The target is Cupin 2 conserved barrel domain-containing protein.

Target sequence: MTKQALTEPDTIAPLADQASPDMYAELVNTGVSRLARMVMPPGATDAPHRLPEEIVYFIRGGTLSIRLEDGTSVEKEVADGEVMHNGPWTHQVTNAGENEIEAIIFERLDNDIEGADNG

Starting minibinder sequence: MARRRRRRYRRYLGEEELPVVDAAFDIFFDFMEALGYSEEEIEAFMDEFLDQMEGLFEDYDKGLISRREFYRRFFRILLRNLELVLELARR

The two are predicted to dock like this:
């Protein structure tokens, strides 16, 4: 990679609101679950960030350009009211359209060790 | 553990919606567990939650509303209940 496709080797990609506080706001965080709001103006690009398993509900949709960990990009058009369900991934998002995009993001934070041996 | 709560609503949903709704409830109840709710409290809340949504699930199953409208109402109700759960936990 040219230094890194999205992040450097010995770093943990930050959560979206830590990396791009202008576009992401954490509404709730309990340590195991998180609710965040995304608002992206036209043409905006966020910083690379890691997301756990997530459900994204688009209040206002648009055209997203998503840069993946390997450096490739995909465009995705999402409608108002559209829902996406994704496993963990790291990416960088650009609002490639002409309208503001707004979404609510439900996240299941990594807490996989907590009950493994105690369960 | 919060047994069988996901199974009650599954009869109303198709293969496209079921994974989304399952994951949404899994995330919500992981949230409640982290806040200290017991499995009994989570099950009681789930029963109440399903009561709130019963008409929505039925309307969707009957084809009376679109998938987009189903999701809009489902997530609106889910978010409202999340605020309540958080408020109660802070006391």
């Amino acid at each position: 990679m040219t230094k890194q496709a999205l992040t450097e080797p010995d770093t943990i990609a930050p959560l979206a609101d830590q990396a791009s506080p202008d576009m992401y706001a954490e509404l709730v965080n309990t340590g195991v679950s998180r609710l965040a709001r995304m608002v992206m103006p036209p043409g905006a690009t966020d910083a690379p960030h890691r997301l756990p398993e997530e459900i994204v509900y688009f209040i206002r949709g648009g055209t997203l350009s998503i840069r993946l960990e390997d450096g490739t990009s995909v465009e995705k058009e999402v409608a108002d009211g559209e829902v996406m369900h994704n496993g963990p991934w790291t990416h960088q998002v650009t609002n490639a359209g002409e309208n503001e995009i707004e979404a609510i993001i439900f996240e299941r934070l990594d807490n996989d060790i907590e009950g493994a041996d105690n369960g | 553990m919060a047994r069988r709560r996901r199974r009650r609503y599954r009869r109303y949903l198709g293969e496209e919606e079921l994974p989304v709704v399952d994951a949404a409830f899994d995330i919500f109840f992981d949230f409640m567990e982290a806040l200290g709710y017991s499995e009994e409290e989570i099950e009681a809340f789930m029963d109440e939650f399903l009561d709130q949504m019963e008409g929505l699930f039925e309307d969707y199953d009957k084809g009376l509303i679109s998938r987009r409208e189903f999701y809009r109402r489902f997530f609106r109700i889910l978010l409202r209940n999340l605020e309540l759960v958080l408020e109660l936990a802070r006391r």

All structures and binding changes described here are computed predictions, not experimental observations.

## Mutant 1: L82M

When L82M is applied, predicted binding stays about the same. Leu82, in binder helix 4, only grazes target Leu35, while Met82 rests against target Phe106. Exchanging one hydrophobic contact for another seems to offer little, and the starting design is kept.

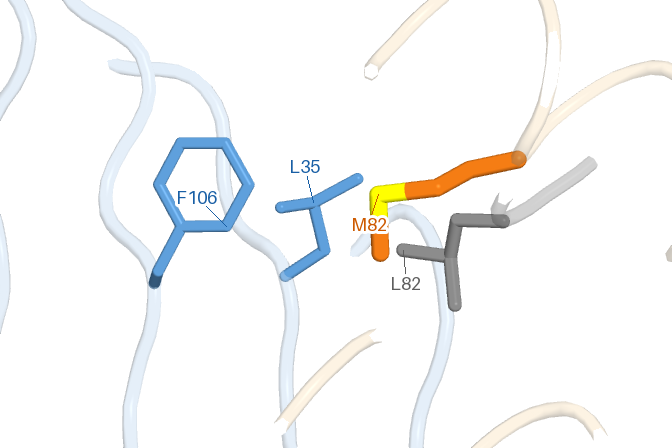
L82M, with the old side chain in gray, the new one in orange, and target Leu35 and Phe106 in blue. Dashes in these pictures mark polar contacts in a single prediction; some don't hold up in repeat predictions, and the text doesn't count them.

## Mutant 2: A24N, I27W, R72Y

The binder with A24N, I27W and R72Y is predicted to underperform the best design so far. Before the edits, Ile27 in helix 2 lies against target Arg108, while binder Ala24 and Arg72 skim target Ile55 and Tyr57, respectively. The mutant cannot be placed reliably on the target. Tryptophan may crowd the interface, but no single edit can be blamed.

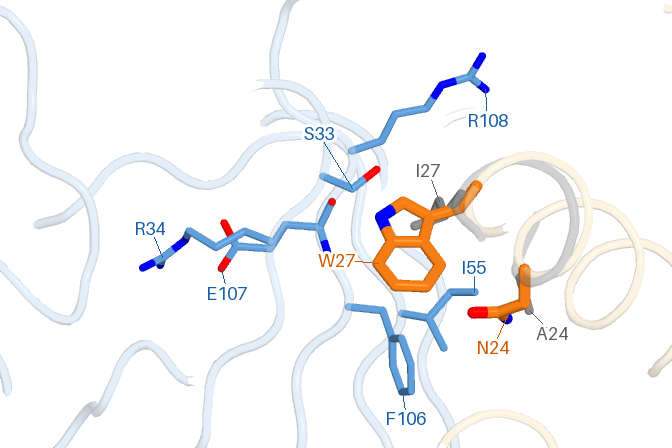
I27W and A24N, overlaid on the earlier design's pose, near target Ser33, Ile55, Phe106 and Arg108.

## Mutant 3: R68Q

The prediction for R68Q is a probable gain in affinity. Arg68 in helix 4 hydrogen-bonds to the backbone of target Asp80 and lies against Asp80 and Gly81. The shorter, neutral glutamine only brushes the target from Ala79 to Glu82, so the contacts do not explain the gain. R68Q is carried forward.

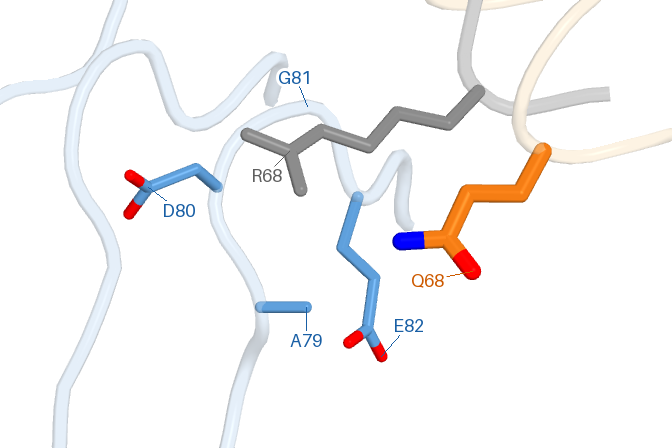
R68Q beside target Ala79, Asp80, Gly81 and Glu82.

## Mutant 4: F31Y, R72F

For F31Y with R72F, the computed binding verdict is unfavorable. Phe31 in helix 2 nestles among target Val28, Thr30, Ser33, Arg34 and Leu35. Tyrosine keeps the first three contacts and hydrogen-bonds to the backbone of the other two residues, while binder Phe72 hardly reaches target Tyr57. Binder Asp26 loses its salt bridge to target Arg108, and binder Asp30 its hydrogen bond to target Ser33, which may outweigh the new bonds.

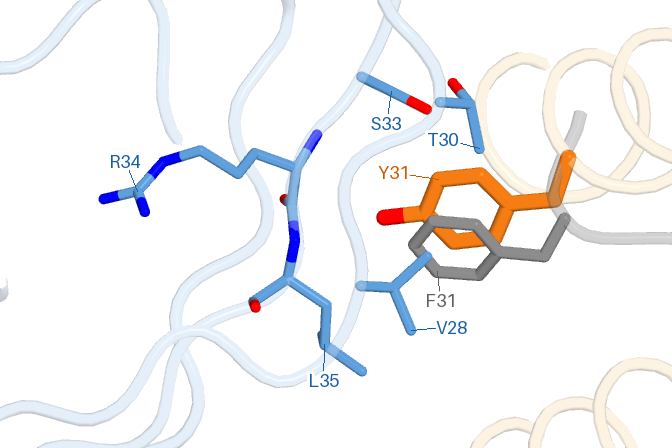
F31Y among target Val28, Thr30, Ser33, Arg34 and Leu35.

## Mutant 5: A23D, L79F

Binding with A23D and L79F is predicted to worsen. Binder Ala23 normally meets target Ile55, and binder Leu79 meets target Ile104 and Phe106. No dependable bound structure emerges after the edits. Either a charge beside Ile55 or an oversized ring at position 79 could be responsible.

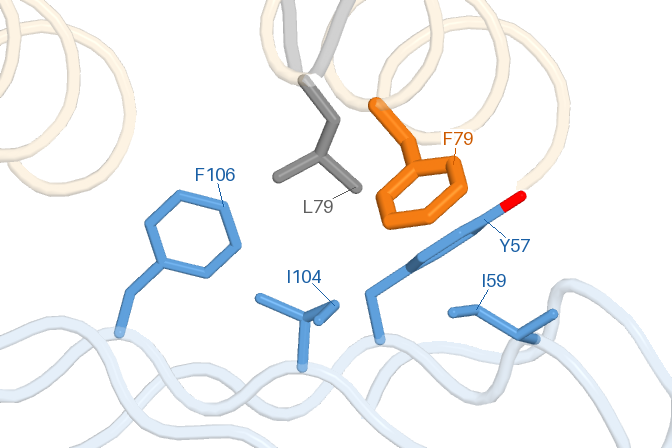
L79F near target Tyr57, Ile59, Ile104 and Phe106.

## Mutant 6: I27Y

When I27Y is applied, binding is expected to weaken. Binder Ile27 touches target Phe106 and Arg108. Tyrosine adds target Ser33 and Glu107 and a hydrogen bond to the Arg108 backbone, but binder Asp26 loses its salt bridge to that arginine. The larger ring may gain its contacts at the expense of a more valuable charge pair.

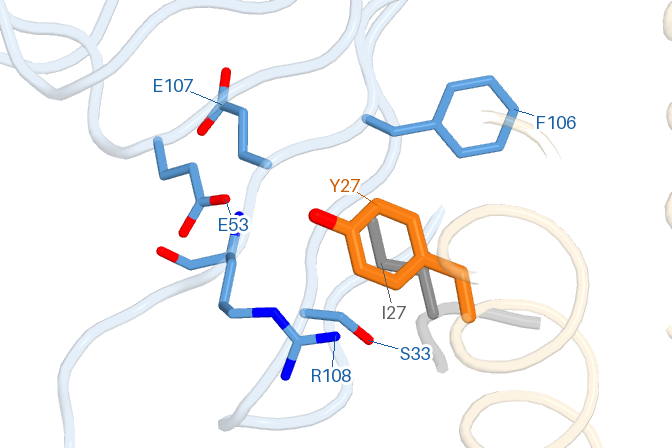
I27Y with target Ser33, Phe106, Glu107 and Arg108.

## Mutant 7: A23R, I27T

The binder with A23R and I27T is predicted to fall short of the best design so far. Ala23 sits against target Ile55, and Ile27 against target Phe106 and Arg108, but where their replacements would sit is uncertain. Threonine offers less hydrophobic surface, and arginine brings a positive charge near target Arg108; either might hurt.

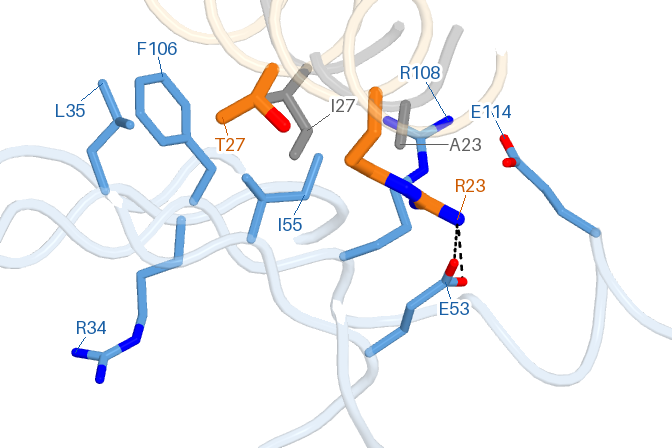
A23R and I27T near target Glu53, Ile55, Phe106 and Arg108.

## Mutant 8: P19A, A34L

The prediction for P19A with A34L is a probable loss in affinity. In helix 2, Pro19 grazes target His85 and Ala34 fits against target Thr30. The mutant has no clear binding position. Leucine may be too large beside Thr30, though removing proline could also alter the helix.

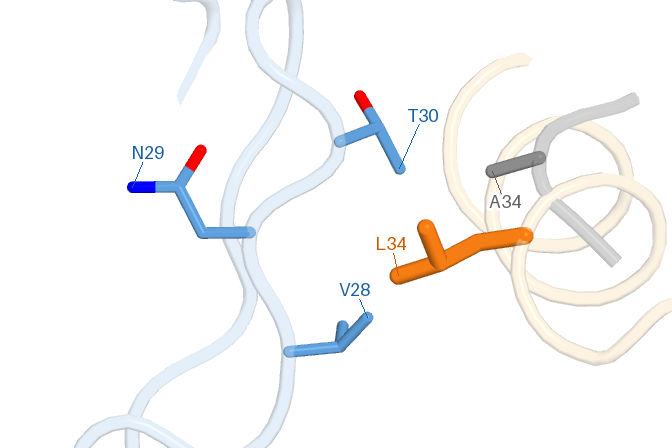
A34L beside target Val28, Asn29 and Thr30.

## Mutant 9: D26M

For D26M, the modelled binding verdict is unfavorable. Asp26 in helix 2 forms a salt bridge with target Arg108, which uncharged methionine cannot do, and the mutant's placement becomes unreliable. As a lone edit, this is more direct evidence that the charge pair matters.

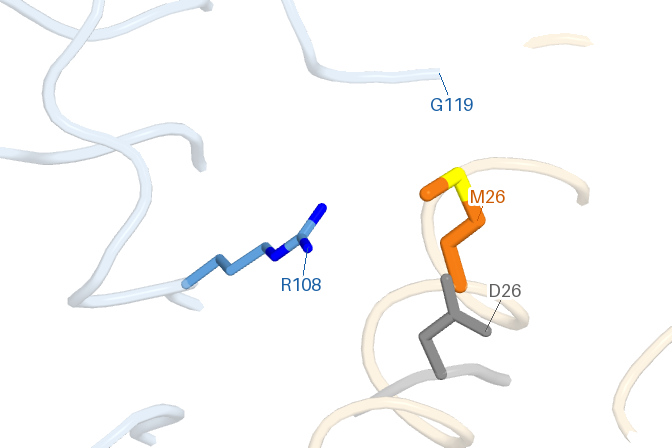
D26M with target Arg108 and Gly119.

## Mutant 10: F75H

Binding with F75H is predicted to worsen sharply. Phe75 in helix 4 covers a hydrophobic patch of target Ile55, Tyr57, Val83 and Phe106. With histidine, no convincing complex emerges. Its smaller, more polar ring probably suits these strand residues poorly.

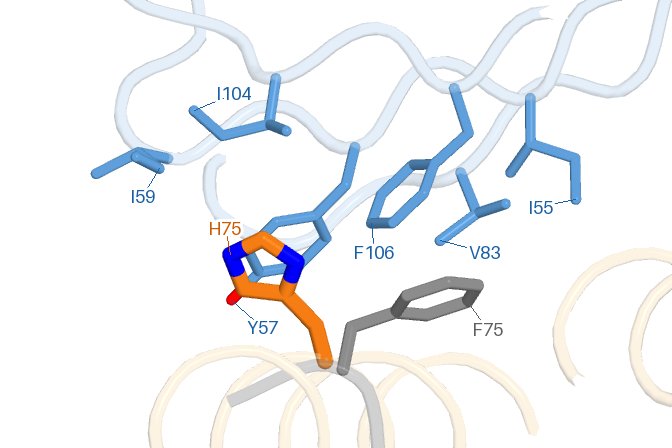
F75H, overlaid on the earlier design's pose, among target Ile55, Tyr57, Val83 and Phe106.

## Mutant 11: A23M, E33R

When A23M and E33R are applied, binding is expected to strengthen greatly. Where Ala23 reaches only target Ile55, Met23 also lies along target Glu53, Glu54 and Arg108. The backbone of binder Arg72 gains a hydrogen bond to target Tyr57. Binder position 33 has no lasting target contact before or after, so the long, flexible methionine is the likelier cause, though it is not tested alone. Both edits are carried forward.

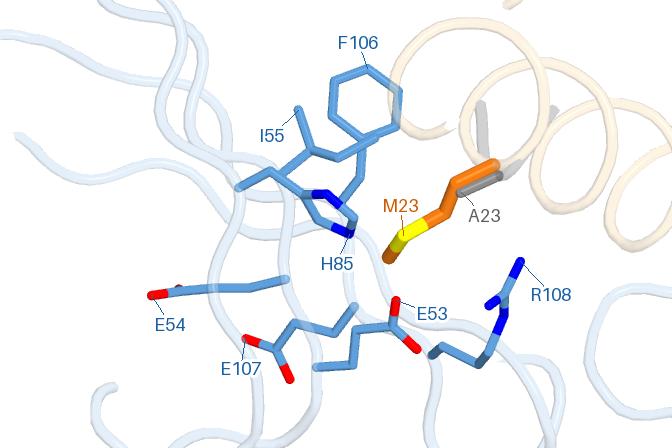
A23M with target Glu53, Glu54, Ile55 and Arg108.

## Mutant 12: F31E

The binder with F31E is predicted to underperform the best design so far. Of the target residues that Phe31 covers, glutamate retains only Val28, suggesting that a charged chain cannot replace the broad ring. Binder Leu82 picks up target Leu35, but binder Asp30 no longer rests on target Ser33, and the hydrogen bond from binder Arg72 to target Tyr57 disappears.

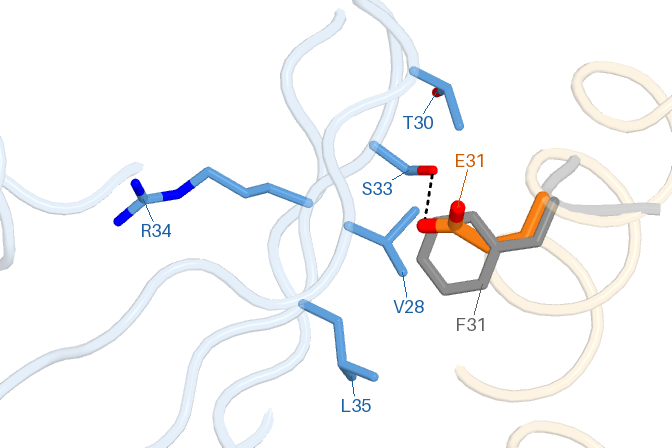
F31E near target Val28, Thr30, Ser33, Arg34 and Leu35.

## Mutant 13: R6E, M23V, R72Y

The prediction for R6E, M23V and R72Y is a large loss in affinity. Val23 keeps target Ile55 and Arg108 but not Glu53 or Glu54. Tyr72 meets target Gly81 and lacks the backbone bond to Tyr57, while position 6 in helix 1 stays off the interface.

Elsewhere, binder Val20 and Leu78 lose target Val83 and Phe106, respectively. Binder Ile27 gains contact with target Arg108, but the like-charged binder Arg4 also comes close to it. Lost packing and repulsion may both contribute.

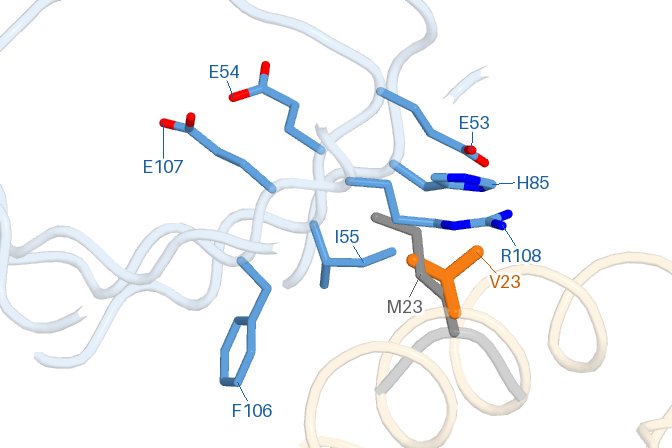
M23V with target Glu53, Glu54, Ile55 and Arg108.

## Mutant 14: M23A, Q68R

For M23A with Q68R, the computed binding verdict is strongly unfavorable. Alanine trades methionine's broad packing for faint contact with target Ile55 and Arg108. Gln68, which hydrogen-bonds to the target Asp80 backbone in the best design so far, gives way to an arginine resting on target Ala79. Binder Arg33 is still present, so E33R alone seems unable to sustain the earlier gains.

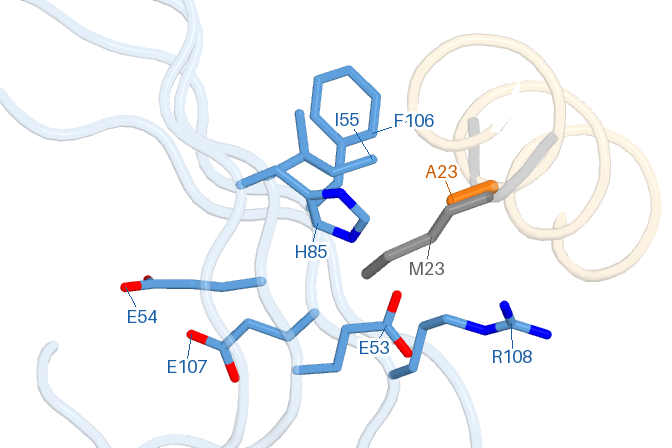
M23A near target Glu53, Glu54, Ile55 and Arg108.

## Mutant 15: D26N, Y71I, L86Y

Binding with D26N, Y71I and L86Y is predicted to worsen. In helix 4, Ile71 and Tyr86 keep their predecessors' contacts with target Val83 and Val28, and Leu82 gains target Leu35. Neutral Asn26, however, loses the salt bridge to target Arg108, and binder Gln68 and Arg72 lose their hydrogen bonds to the target. The missing charge is a plausible cause, as with D26M, but the other edits may share the blame.

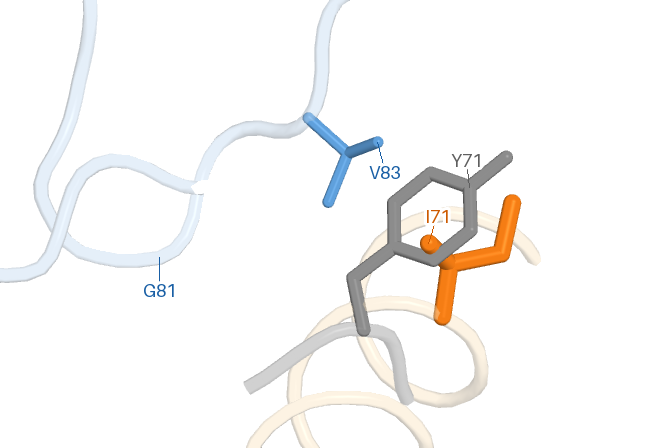
Y71I beside target Gly81 and Val83.

## Mutant 16: E15P, Y37F, R76P

When E15P, Y37F and R76P are applied, binding is expected to strengthen. Arg76 in helix 4 only skims target Tyr57, whereas proline settles against it, although binder Arg72 loses its backbone bond to that tyrosine. Binder loop positions 15 and 37 have no stable target contact before or after. Proline often strains a helix but pairs well with aromatic rings, so the gain may come from this packing, from changes in the loops, or both. All three edits are carried forward.

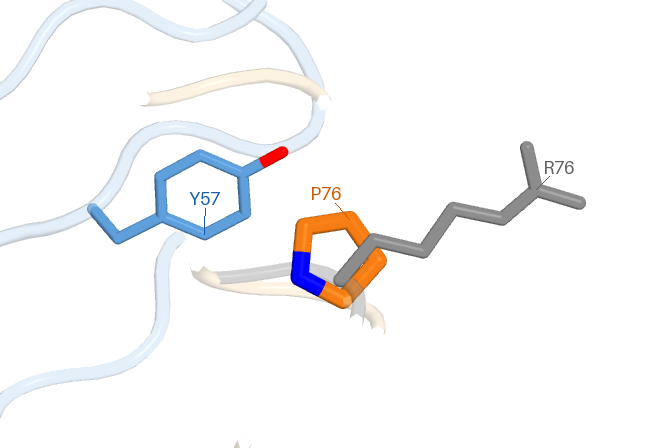
R76P beside target Tyr57.

## Mutant 17: F31A

The binder with F31A is predicted to bind less well than the best design so far. Phe31 spans target Val28, Thr30 and Ser33 through Leu35, while alanine scarcely reaches the first two. Binder Asp30 loses a hydrogen bond to target Thr30, and binder Phe75 loses target Ile55. A new contact between binder Met23 and target Glu107 apparently cannot compensate, and Phe31 stays.

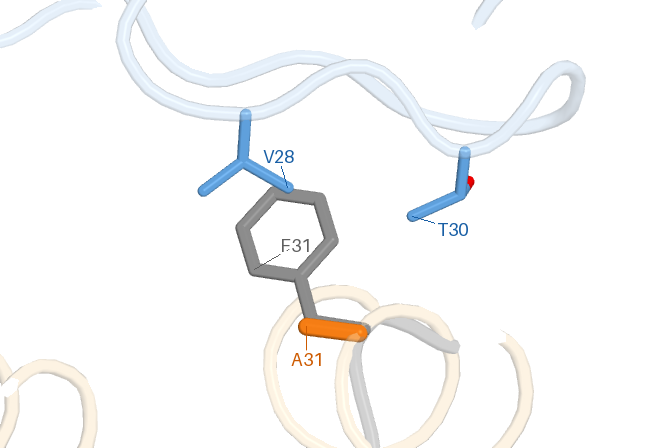
F31A, with the old binder overlaid on the new pose, near target Val28 and Thr30.

## What the target wants from a binder

The best design overall is mutant 16, which carries E15P, A23M, E33R, Y37F, R68Q and R76P and is predicted to bind far better than the start.

Final sequence: MARRRRRRYRRYLGPEELPVVDMAFDIFFDFMRALGFSEEEIEAFMDEFLDQMEGLFEDYDKGLISRQEFYRRFFPILLRNLELVLELARR

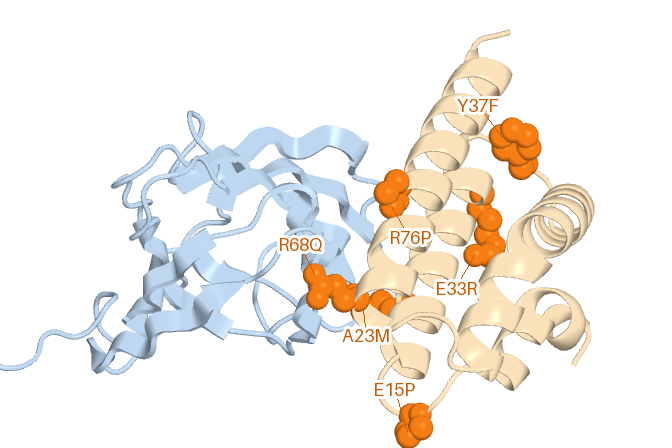
The final complex, with the target in pale blue, the binder in pale orange, and side chains that differ from the start as orange spheres.

The predictions favor a largely hydrophobic face formed by binder helices 2 and 4. It has phenylalanine at 75 over target Ile55, Tyr57, Val83 and Phe106, and phenylalanine at 31 against target Val28, Thr30 and Ser33 through Leu35. Binder Val20, Ile27, Tyr71, Leu78 and Leu79 complete the packing. Long, flexible methionine at 23 and proline at 76 also appear favored, although each arrives with other edits.

Among the binder's polar positions, the predictions favor aspartate at 26 to pair with target Arg108, and glutamine over arginine at 68 beside target Asp80. Binder Asp30 adds hydrogen bonds to target Thr30 and Ser33.

They argue against removing the charge at 26, a small or acidic residue at 31, histidine at 75, a bulky aromatic at 27, and probably a short side chain at 23. Extra contacts do not guarantee better predicted binding, especially when the salt bridge to target Arg108 is lost along the way.